# A nanobody on the sheet of a DUF4402 protein

The starting design is a nanobody that lays its CDR2, CDR3 and neighbouring framework across a β-sheet of its target, a DUF4402 domain-containing protein.

Target: MSNTYNIGTSNGQVSLSVDITTVGLAASRASVLIVSDNSPGVPVAHSVDATGDIANQAIGKGTFLKGKRLTVFTLVNLTGTDPESRATEAAAIRGSYTLSGGNDGTKTFNSPLKSYQDPSCYVIFIIDLV

Starting design: QVQLQESGGGLVQPGGSLTLSCAASGYTGRITLMGWFRQAPGKENEGVAAIDAKTGYTTYADSVKGRFTISRDNAKDTVYLRMNSLKPEDTAIYYCASFYIDISRFDLKEYWGQGTQVTVSS

Computed backbone of the complex, before any changes:
Amino acid sequence: MSNTYNIGTSNGQVSLSVDITTVGLAASRASVLIVSDNSPGVPVAHSVDATGDIANQAIGKGTFLKGKRLTVFTLVNLTGTDPESRATEAAAIRGSYTLSGGNDGTKTFNSPLKSYQDPSCYVIFIIDLV
Amino acid sequence: QVQLQESGGGLVQPGGSLTLSCAASGYTGRITLMGWFRQAPGKENEGVAAIDAKTGYTTYADSVKGRFTISRDNAKDTVYLRMNSLKPEDTAIYYCASFYIDISRFDLKEYWGQGTQVTVSS
């Protein structure tokens, strides 16, 4: 499986920050779900402007989060005027994801999956809350 | 509904090559995107490469660009990761993933393989 963030046994508040580096117009949404029962994702945070950033939003307490998968899905609308410039723009997109408040303390992750789908780019970060 | 089976991992010397495979089965017609992640000991999981299921567009992490190639078999729901010029830092468990992206809900569904070990060592 992928990344893990250790919630531990405490029922403390966990927070998420998302920093999207792009010249494009971006929106981000974070959701949690229980993978094994195919339940719908429960939204826990979202961006509030076209940066796609999420600024240290509380996503829930440990008992709500433990055992769930956190997914941050970002859609970037690329601004280049032709496919080659949009491909270059997409290649420069970066994502940084910081979790805090759990047993692991503050941890930052930087390696989302990117997928260029002209004229957009998807940026997908996935982590299991254990 | 979608099941993924990886194969092709193993031990290889620096500079060598390996090809990983990921066969998808089940209700694969809704897959939007397939890709590879890797997990090295003590490091974060890294998105390595992705391929769009309809258009064939490919995307790579900077760390593997020029050395790795993702492709798919037109007749089957199978993707490959051809890894050339392997380095010790490529040592990791490699996970295949597939995604169904629901733009109208601004959400996605994801399916994962079990992982295959790649070890680059003399």
């Amino acid at each position: 499986m992928s990344n893990t963030y250790n919630i531990g046994t405490s029922n403390g508040q966990v927070s998420l920050s998302v920093d999207i580096t792009t010249v494009g117009l971006a929106a981000s949404r974070a959701s949690v779900l229980i993978v094994s029962d195919n339940s719908p994702g429960v939204p826990v945070a979202h961006s509030v402007d076209a940066t796609g950033d999420i600024a240290n939003q509380a996503i829930g307490k440990g008992t709500f989060l433990k055992g769930k998968r956190l997914t941050v899905f970002t859609l970037v609308n690329l601004t280049g005027t032709d496919p080659e410039s949009r491909a270059t723009e997409a290649a420069a997109i970066r994502g940084s994801y910081t979790l805090s408040g759990g047993n692991d303390g503050t941890k930052t992750f930087n390696s989302p999956l990117k997928s260029y789908q002209d004229p957009s780019c998807y940026v997908i970060f996935i982590i299991d809350l254990v | 509904q979608v099941q993924l089976q990886e194969s092709g991992g193993g031990l290889v010397q620096p500079g060598g090559s390996l090809t990983l495979s990921c066969a998808a089965s089940g209700y694969t017609g809704r897959i939007t995107l397939m890709g590879w992640f890797r997990q090295a000991p003590g490091k974060e999981n890294e998105g390595v490469a992705a391929i769009d299921a309809k258009t064939g567009y490919t995307t790579y992490a900077d760390s593997v660009k020029g050395r790795f190639t993702i492709s798919r078999d037109n007749a089957k729901d199978t993707v490959y990761l051809r890894m050339n010029s392997l380095k010790p830092e490529d040592t990791a468990i490699y996970y295949c993933a597939s995604f169904y992206i629901d733009i109208s809900r601004f959400d996605l569904k994801e399916y994962w393989g079990q992982g295959t070990q790649v070890t680059v060592s003399s």

Numbering runs sequentially along each chain, not by an antibody scheme. Every structure here is computed, and every change in binding is a prediction rather than a measurement.

In CDR3, F99, I101, I103, F106 and L108 cover a hydrophobic patch that includes target F73, L113, Y122, I124 and I126, while binder E110 forms a salt bridge with target R69. CDR2 meets the strand carrying target Y116 and Q117, and framework E44 hydrogen-bonds to the backbone of target N110 and S111. This design is the current lead until a candidate improves on it.

## The sheet face and its rim

The first candidate changes I to P at position 31 and Y to W at position 57, and predicted affinity falls. Position 31 makes no lasting target contact in either form, and either ring at 57 rests on target Y116. Binder E44 loses its hydrogen bonds to the target backbone, though the local contacts do not explain why.

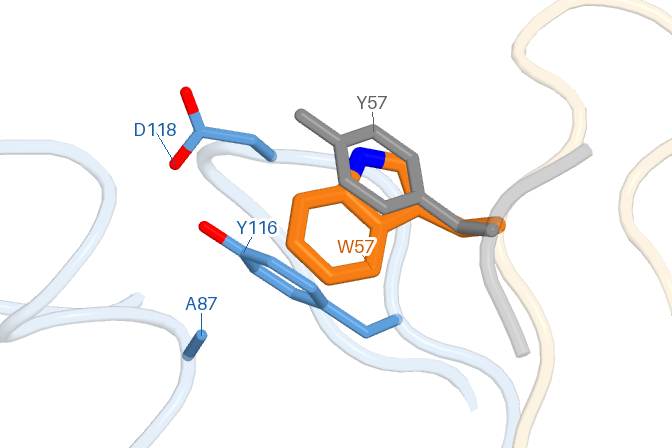
Y to W at position 57 near target A87, Y116 and D118, with the old side chain gray, the new one orange and the target blue. Dashes in these pictures mark polar contacts in a single prediction; a bond that most other predictions lack is treated as absent in the text.

With L to W at position 33 and E to R at position 110, the modelled interaction gets much weaker. No reliable pose emerges. Binder L33 only grazes the sheet, whereas E110 pairs with target R69 and hydrogen-bonds to T71. Arginine would face a like charge and tryptophan may crowd the sheet, so either could be responsible.

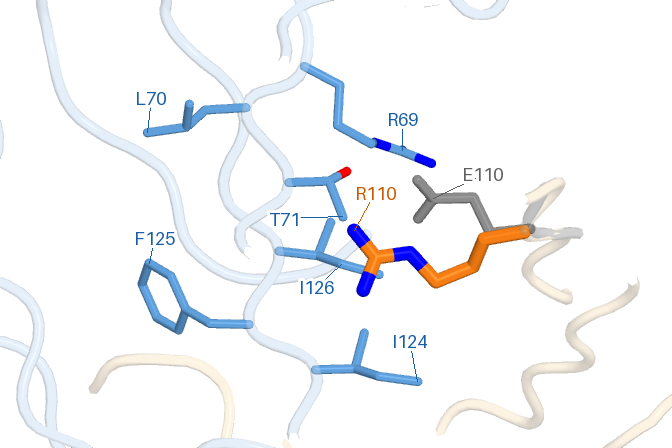
E to R at position 110, overlaid on the earlier pose near target R69, T71 and I126.

Changing T to E at position 59 and F to W at position 99 makes predicted affinity fall sharply. Glutamate touches target S115 but lacks threonine's hydrogen bond to the Y116 backbone. Tryptophan, although larger than phenylalanine, keeps target I124 while losing L113 and I126. Binder E44 again loses its hydrogen bonds.

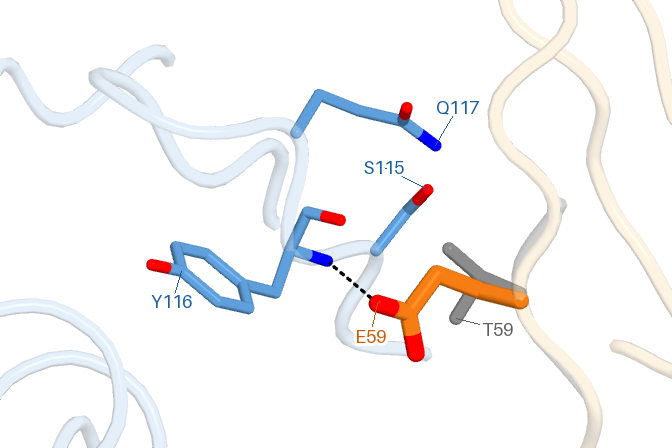
T to E at position 59 beside target S115, Y116 and Q117, with the old binder overlaid on the new pose.

Next come A to G at position 50 and D to S at position 107, and the modelled interaction weakens. Glycine lacks the methyl group that rests on target L113, and binder F99 also slips off L113 and I126. Position 107 only brushes target R69 in either form, so looser hydrophobic packing is a plausible cause.

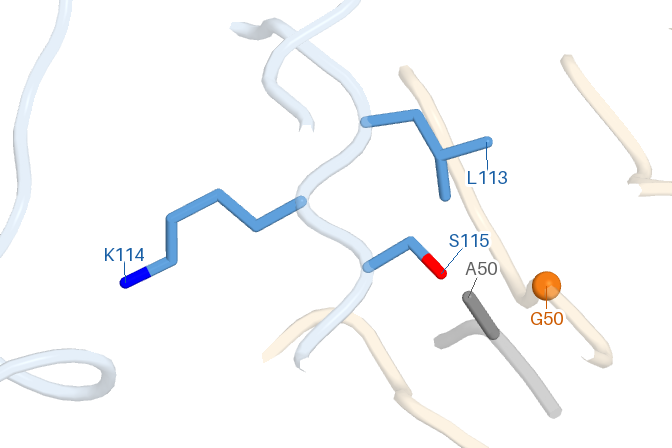
A to G at position 50 beside target L113, K114 and S115.

Pairing Y to F at position 57 with D to S at position 107 leaves predicted affinity about level. The pose shifts: F57 reaches target A87, A90 and A91 as well as Y116, while S107 stays peripheral. Binder E44 trades its hydrogen bonds for a salt bridge with target K107. Gains and losses may cancel, and the starting design remains the current lead.

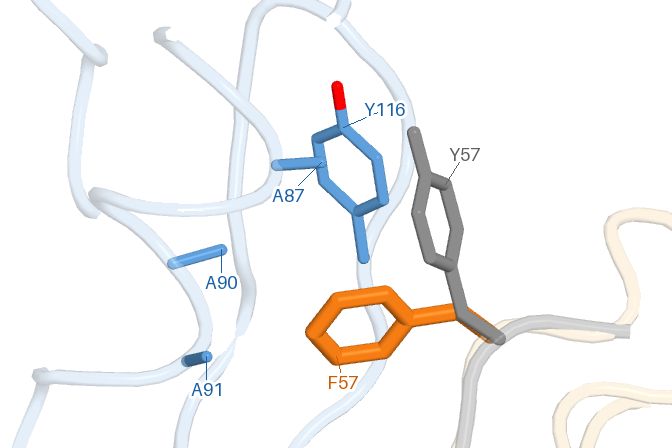
Y to F at position 57 near target A87, A90, A91 and Y116, with the old binder overlaid on the new pose.

## Around target Q117, T71 and F73

A candidate with D to N at position 52 and E to P at position 110 makes the modelled interaction stronger. N52 preserves the hydrogen bond to target Q117, and binder T55 adds another. Proline gives up the salt bridge and hydrogen bond of E110 and lies against target T71 and I126. A compact nonpolar residue may suit this spot because burying a charge is costly, though neither substitution is tested alone. Both are carried forward.

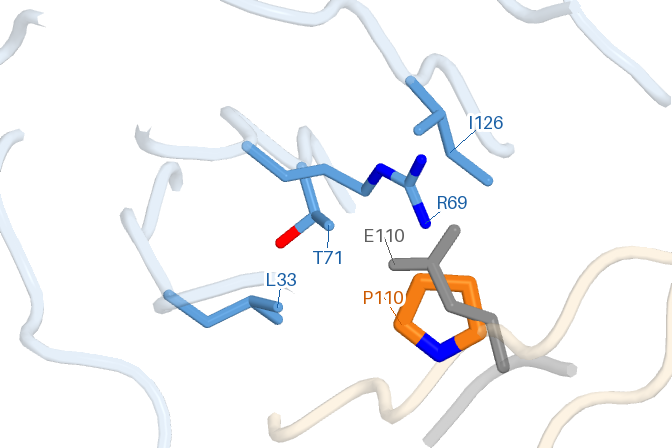
E to P at position 110 among target L33, R69, T71 and I126.

On that background, F to M at position 106 and L to V at position 108 bring a rise in predicted affinity. Flexible methionine keeps target A27, R29 and F73, exchanging L75 for S28. Valine retains target T71 and I124 and adds F73. Binder D107 now hydrogen-bonds to the backbone of target G41, and binder K109 leans on target N38, suggesting that slimmer side chains let CDR3 settle better. This candidate becomes the current lead.

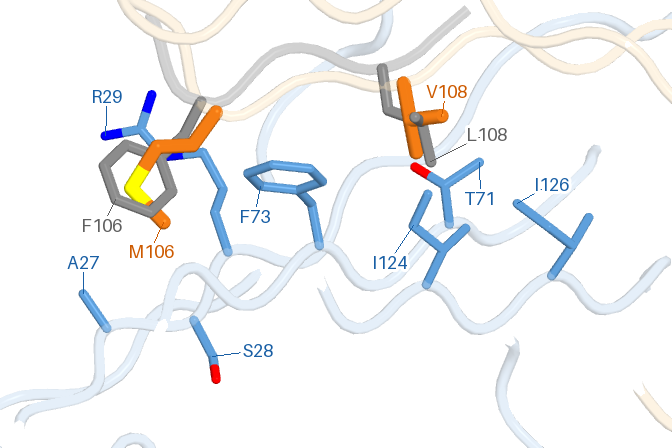
F to M at position 106 and L to V at position 108, with target A27, S28, R29, T71, F73 and I124.

## The polar borders

Substituting Y to W at position 57 and K to Q at position 109 hardly alters the modelled interaction. Tryptophan keeps target Y116 and D118 but not Q117, which also loses its bond to binder T55. Glutamine preserves lysine's hydrogen bonds to the backbone of target N38 and S39, dropping D37, so a neutral donor appears adequate. Neither substitution is kept.

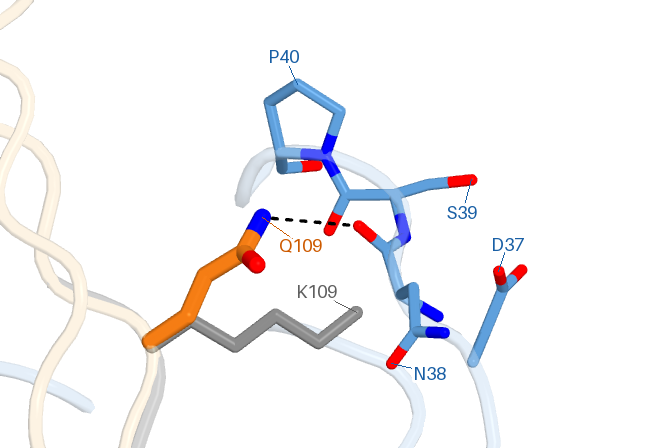
K to Q at position 109 beside target D37, N38, S39 and P40.

After T to N at position 55 and Y to I at position 100, predicted affinity holds steady. Asparagine hydrogen-bonds to target Q117 as threonine does, and neither residue at 100 engages the target consistently. The current lead stands.

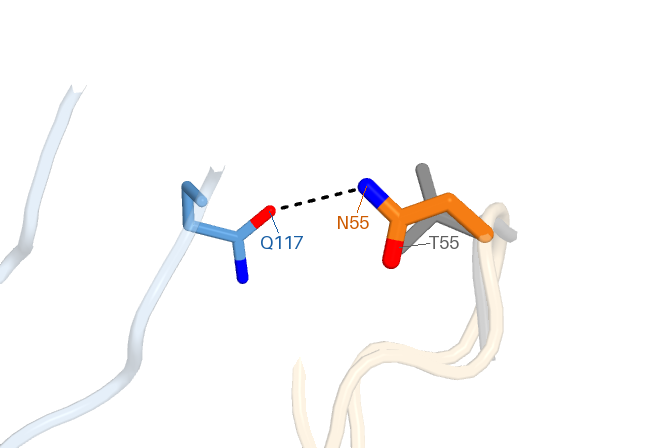
T to N at position 55 beside target Q117.

Another candidate combines T to N at position 55 with S to R at position 104, and the modelled interaction is essentially unchanged. The bond to target Q117 persists, while arginine, like serine, finds no steady partner. This pair is also set aside.

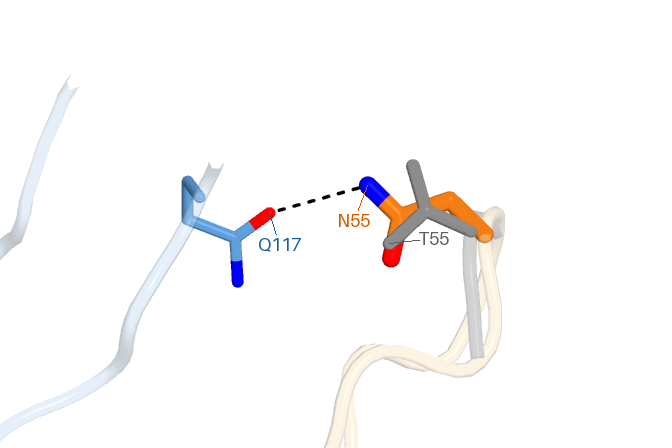
Target Q117 with the substitution T to N at position 55.

## The hydrophobic centre and its flanks

When the substitutions are K to Y at position 109 and P to W at position 110, predicted affinity falls steeply. Tyrosine rests on target P40 in place of lysine's hydrogen bonds to the D37–S39 backbone. Tryptophan reaches the same partners as proline, target R69 and I126, so its bulk may add strain without new packing.

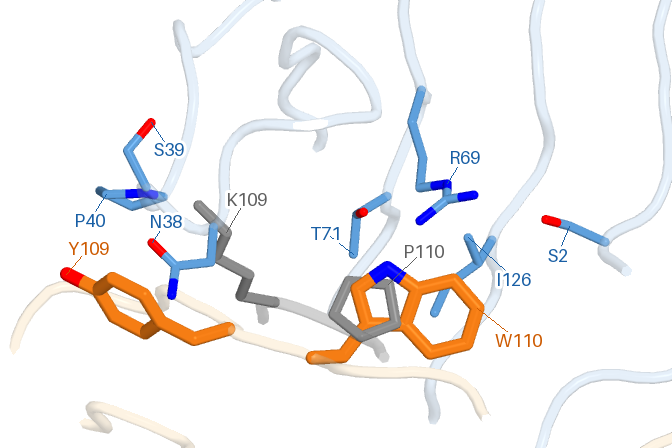
K to Y at position 109 and P to W at position 110, near target N38, P40, R69 and I126.

With L to G at position 33 and F to L at position 99, the modelled interaction becomes far weaker. Glycine loses leucine's contact with target S115, and L99 only skims target L113, where phenylalanine packs. Shrinking both side chains probably leaves a gap over the sheet. Binder T55 and Y57 also let go of target Q117.

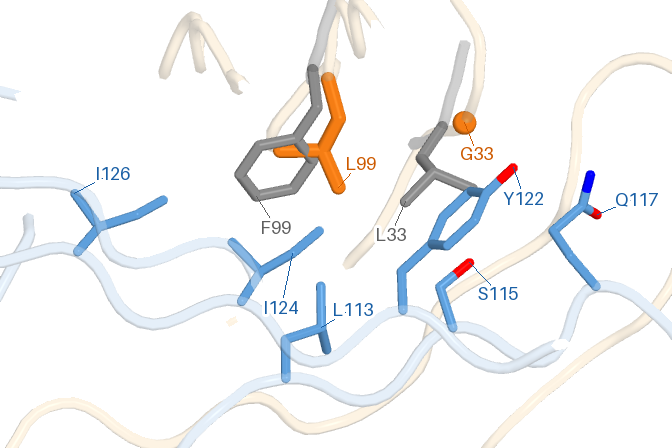
L to G at position 33 and F to L at position 99, facing target L113, S115 and I124.

For T to I at position 59 together with I to W at position 101, the fall in predicted affinity is large. The binder cannot be placed with confidence, so only the old contacts offer clues. Isoleucine lacks the hydroxyl that presumably bonds to the target Y116 backbone, and tryptophan may not fit where I101 meets target F73 and Y122.

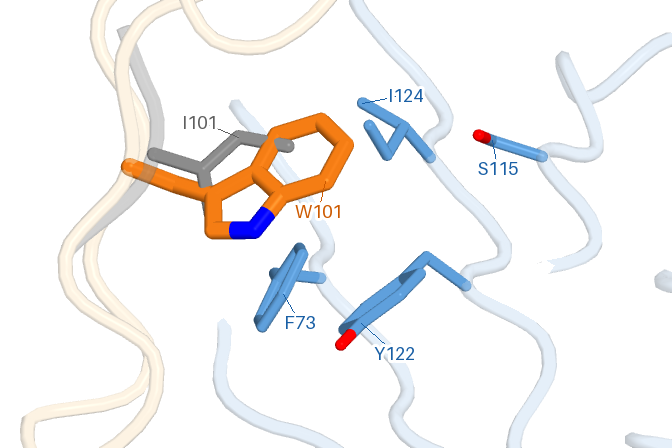
I to W at position 101, with target F73, S115, Y122 and I124.

Changing N to Y at position 52 and R to V at position 105 leaves the modelled interaction about as strong as before. Tyrosine replaces a hydrogen bond to target Q117 with packing across Q117 and Y122. Position 105 bonds to target R29 through its own backbone, which valine also supplies. The current lead is retained.

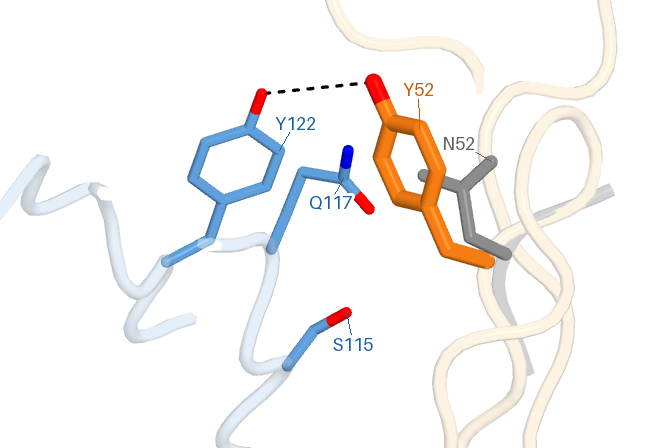
N to Y at position 52 near target S115, Q117 and Y122.

In a candidate carrying T to A at position 59 and K to I at position 109, predicted affinity falls. Neither new side chain can hydrogen-bond, and the links to the target backbone at Y116 and D37–S39 give way to glancing contacts. Either loss could account for the result.

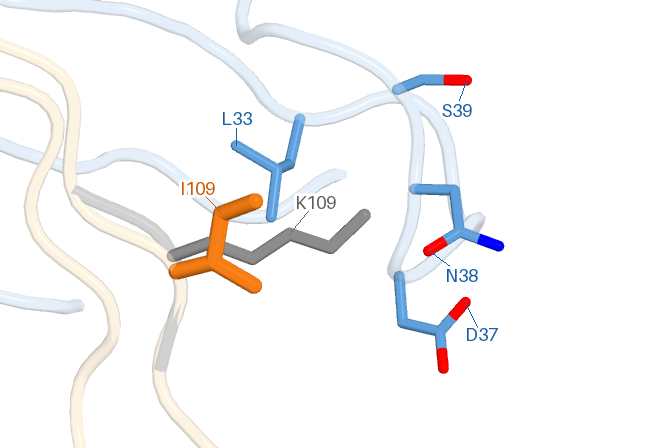
K to I at position 109 near target L33, D37, N38 and S39.

## The interface as a whole

The best design carries D to N at position 52, F to M at position 106, L to V at position 108 and E to P at position 110. Its predicted affinity is far above that of the start, and its interface is modelled with confidence.

Final design: QVQLQESGGGLVQPGGSLTLSCAASGYTGRITLMGWFRQAPGKENEGVAAINAKTGYTTYADSVKGRFTISRDNAKDTVYLRMNSLKPEDTAIYYCASFYIDISRMDVKPYWGQGTQVTVSS

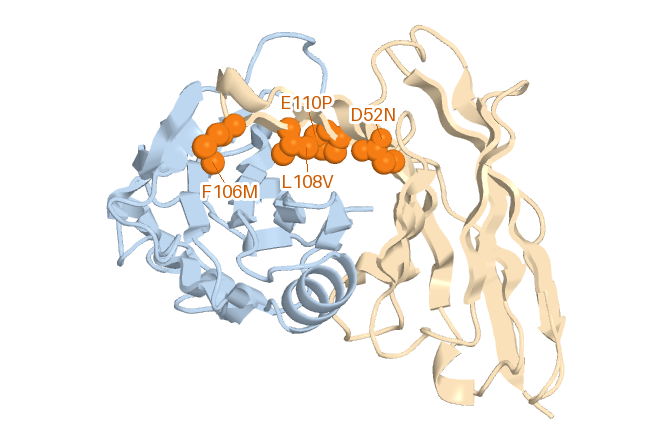
The final complex, with the target pale blue, the binder pale orange and the substituted side chains as orange spheres.

Because substitutions come in pairs, preferences at single positions are inferences. Over the target's sheet, the predictions favor hydrophobic side chains of matched size: binder A50 and F99 on target L113, binder I101 and I103 on target F73 and Y122, and binder L33 alongside. Toward target R29, T71 and I126, they favor the binder's flexible M106 and compact V108 and P110.

At the borders, they favor hydrogen bonds to the target backbone, from threonine at 59 and a donor such as lysine or glutamine at 109. Several aromatic rings serve at 57, and positions 52, 55, 100, 104 and 105 tolerate the alternatives tried. The predictions argue against tryptophan at 33, 99, 101 or 110, a positive charge facing target R69, trimming the side chains over target L113, and removing the donors at binder positions 59 and 109.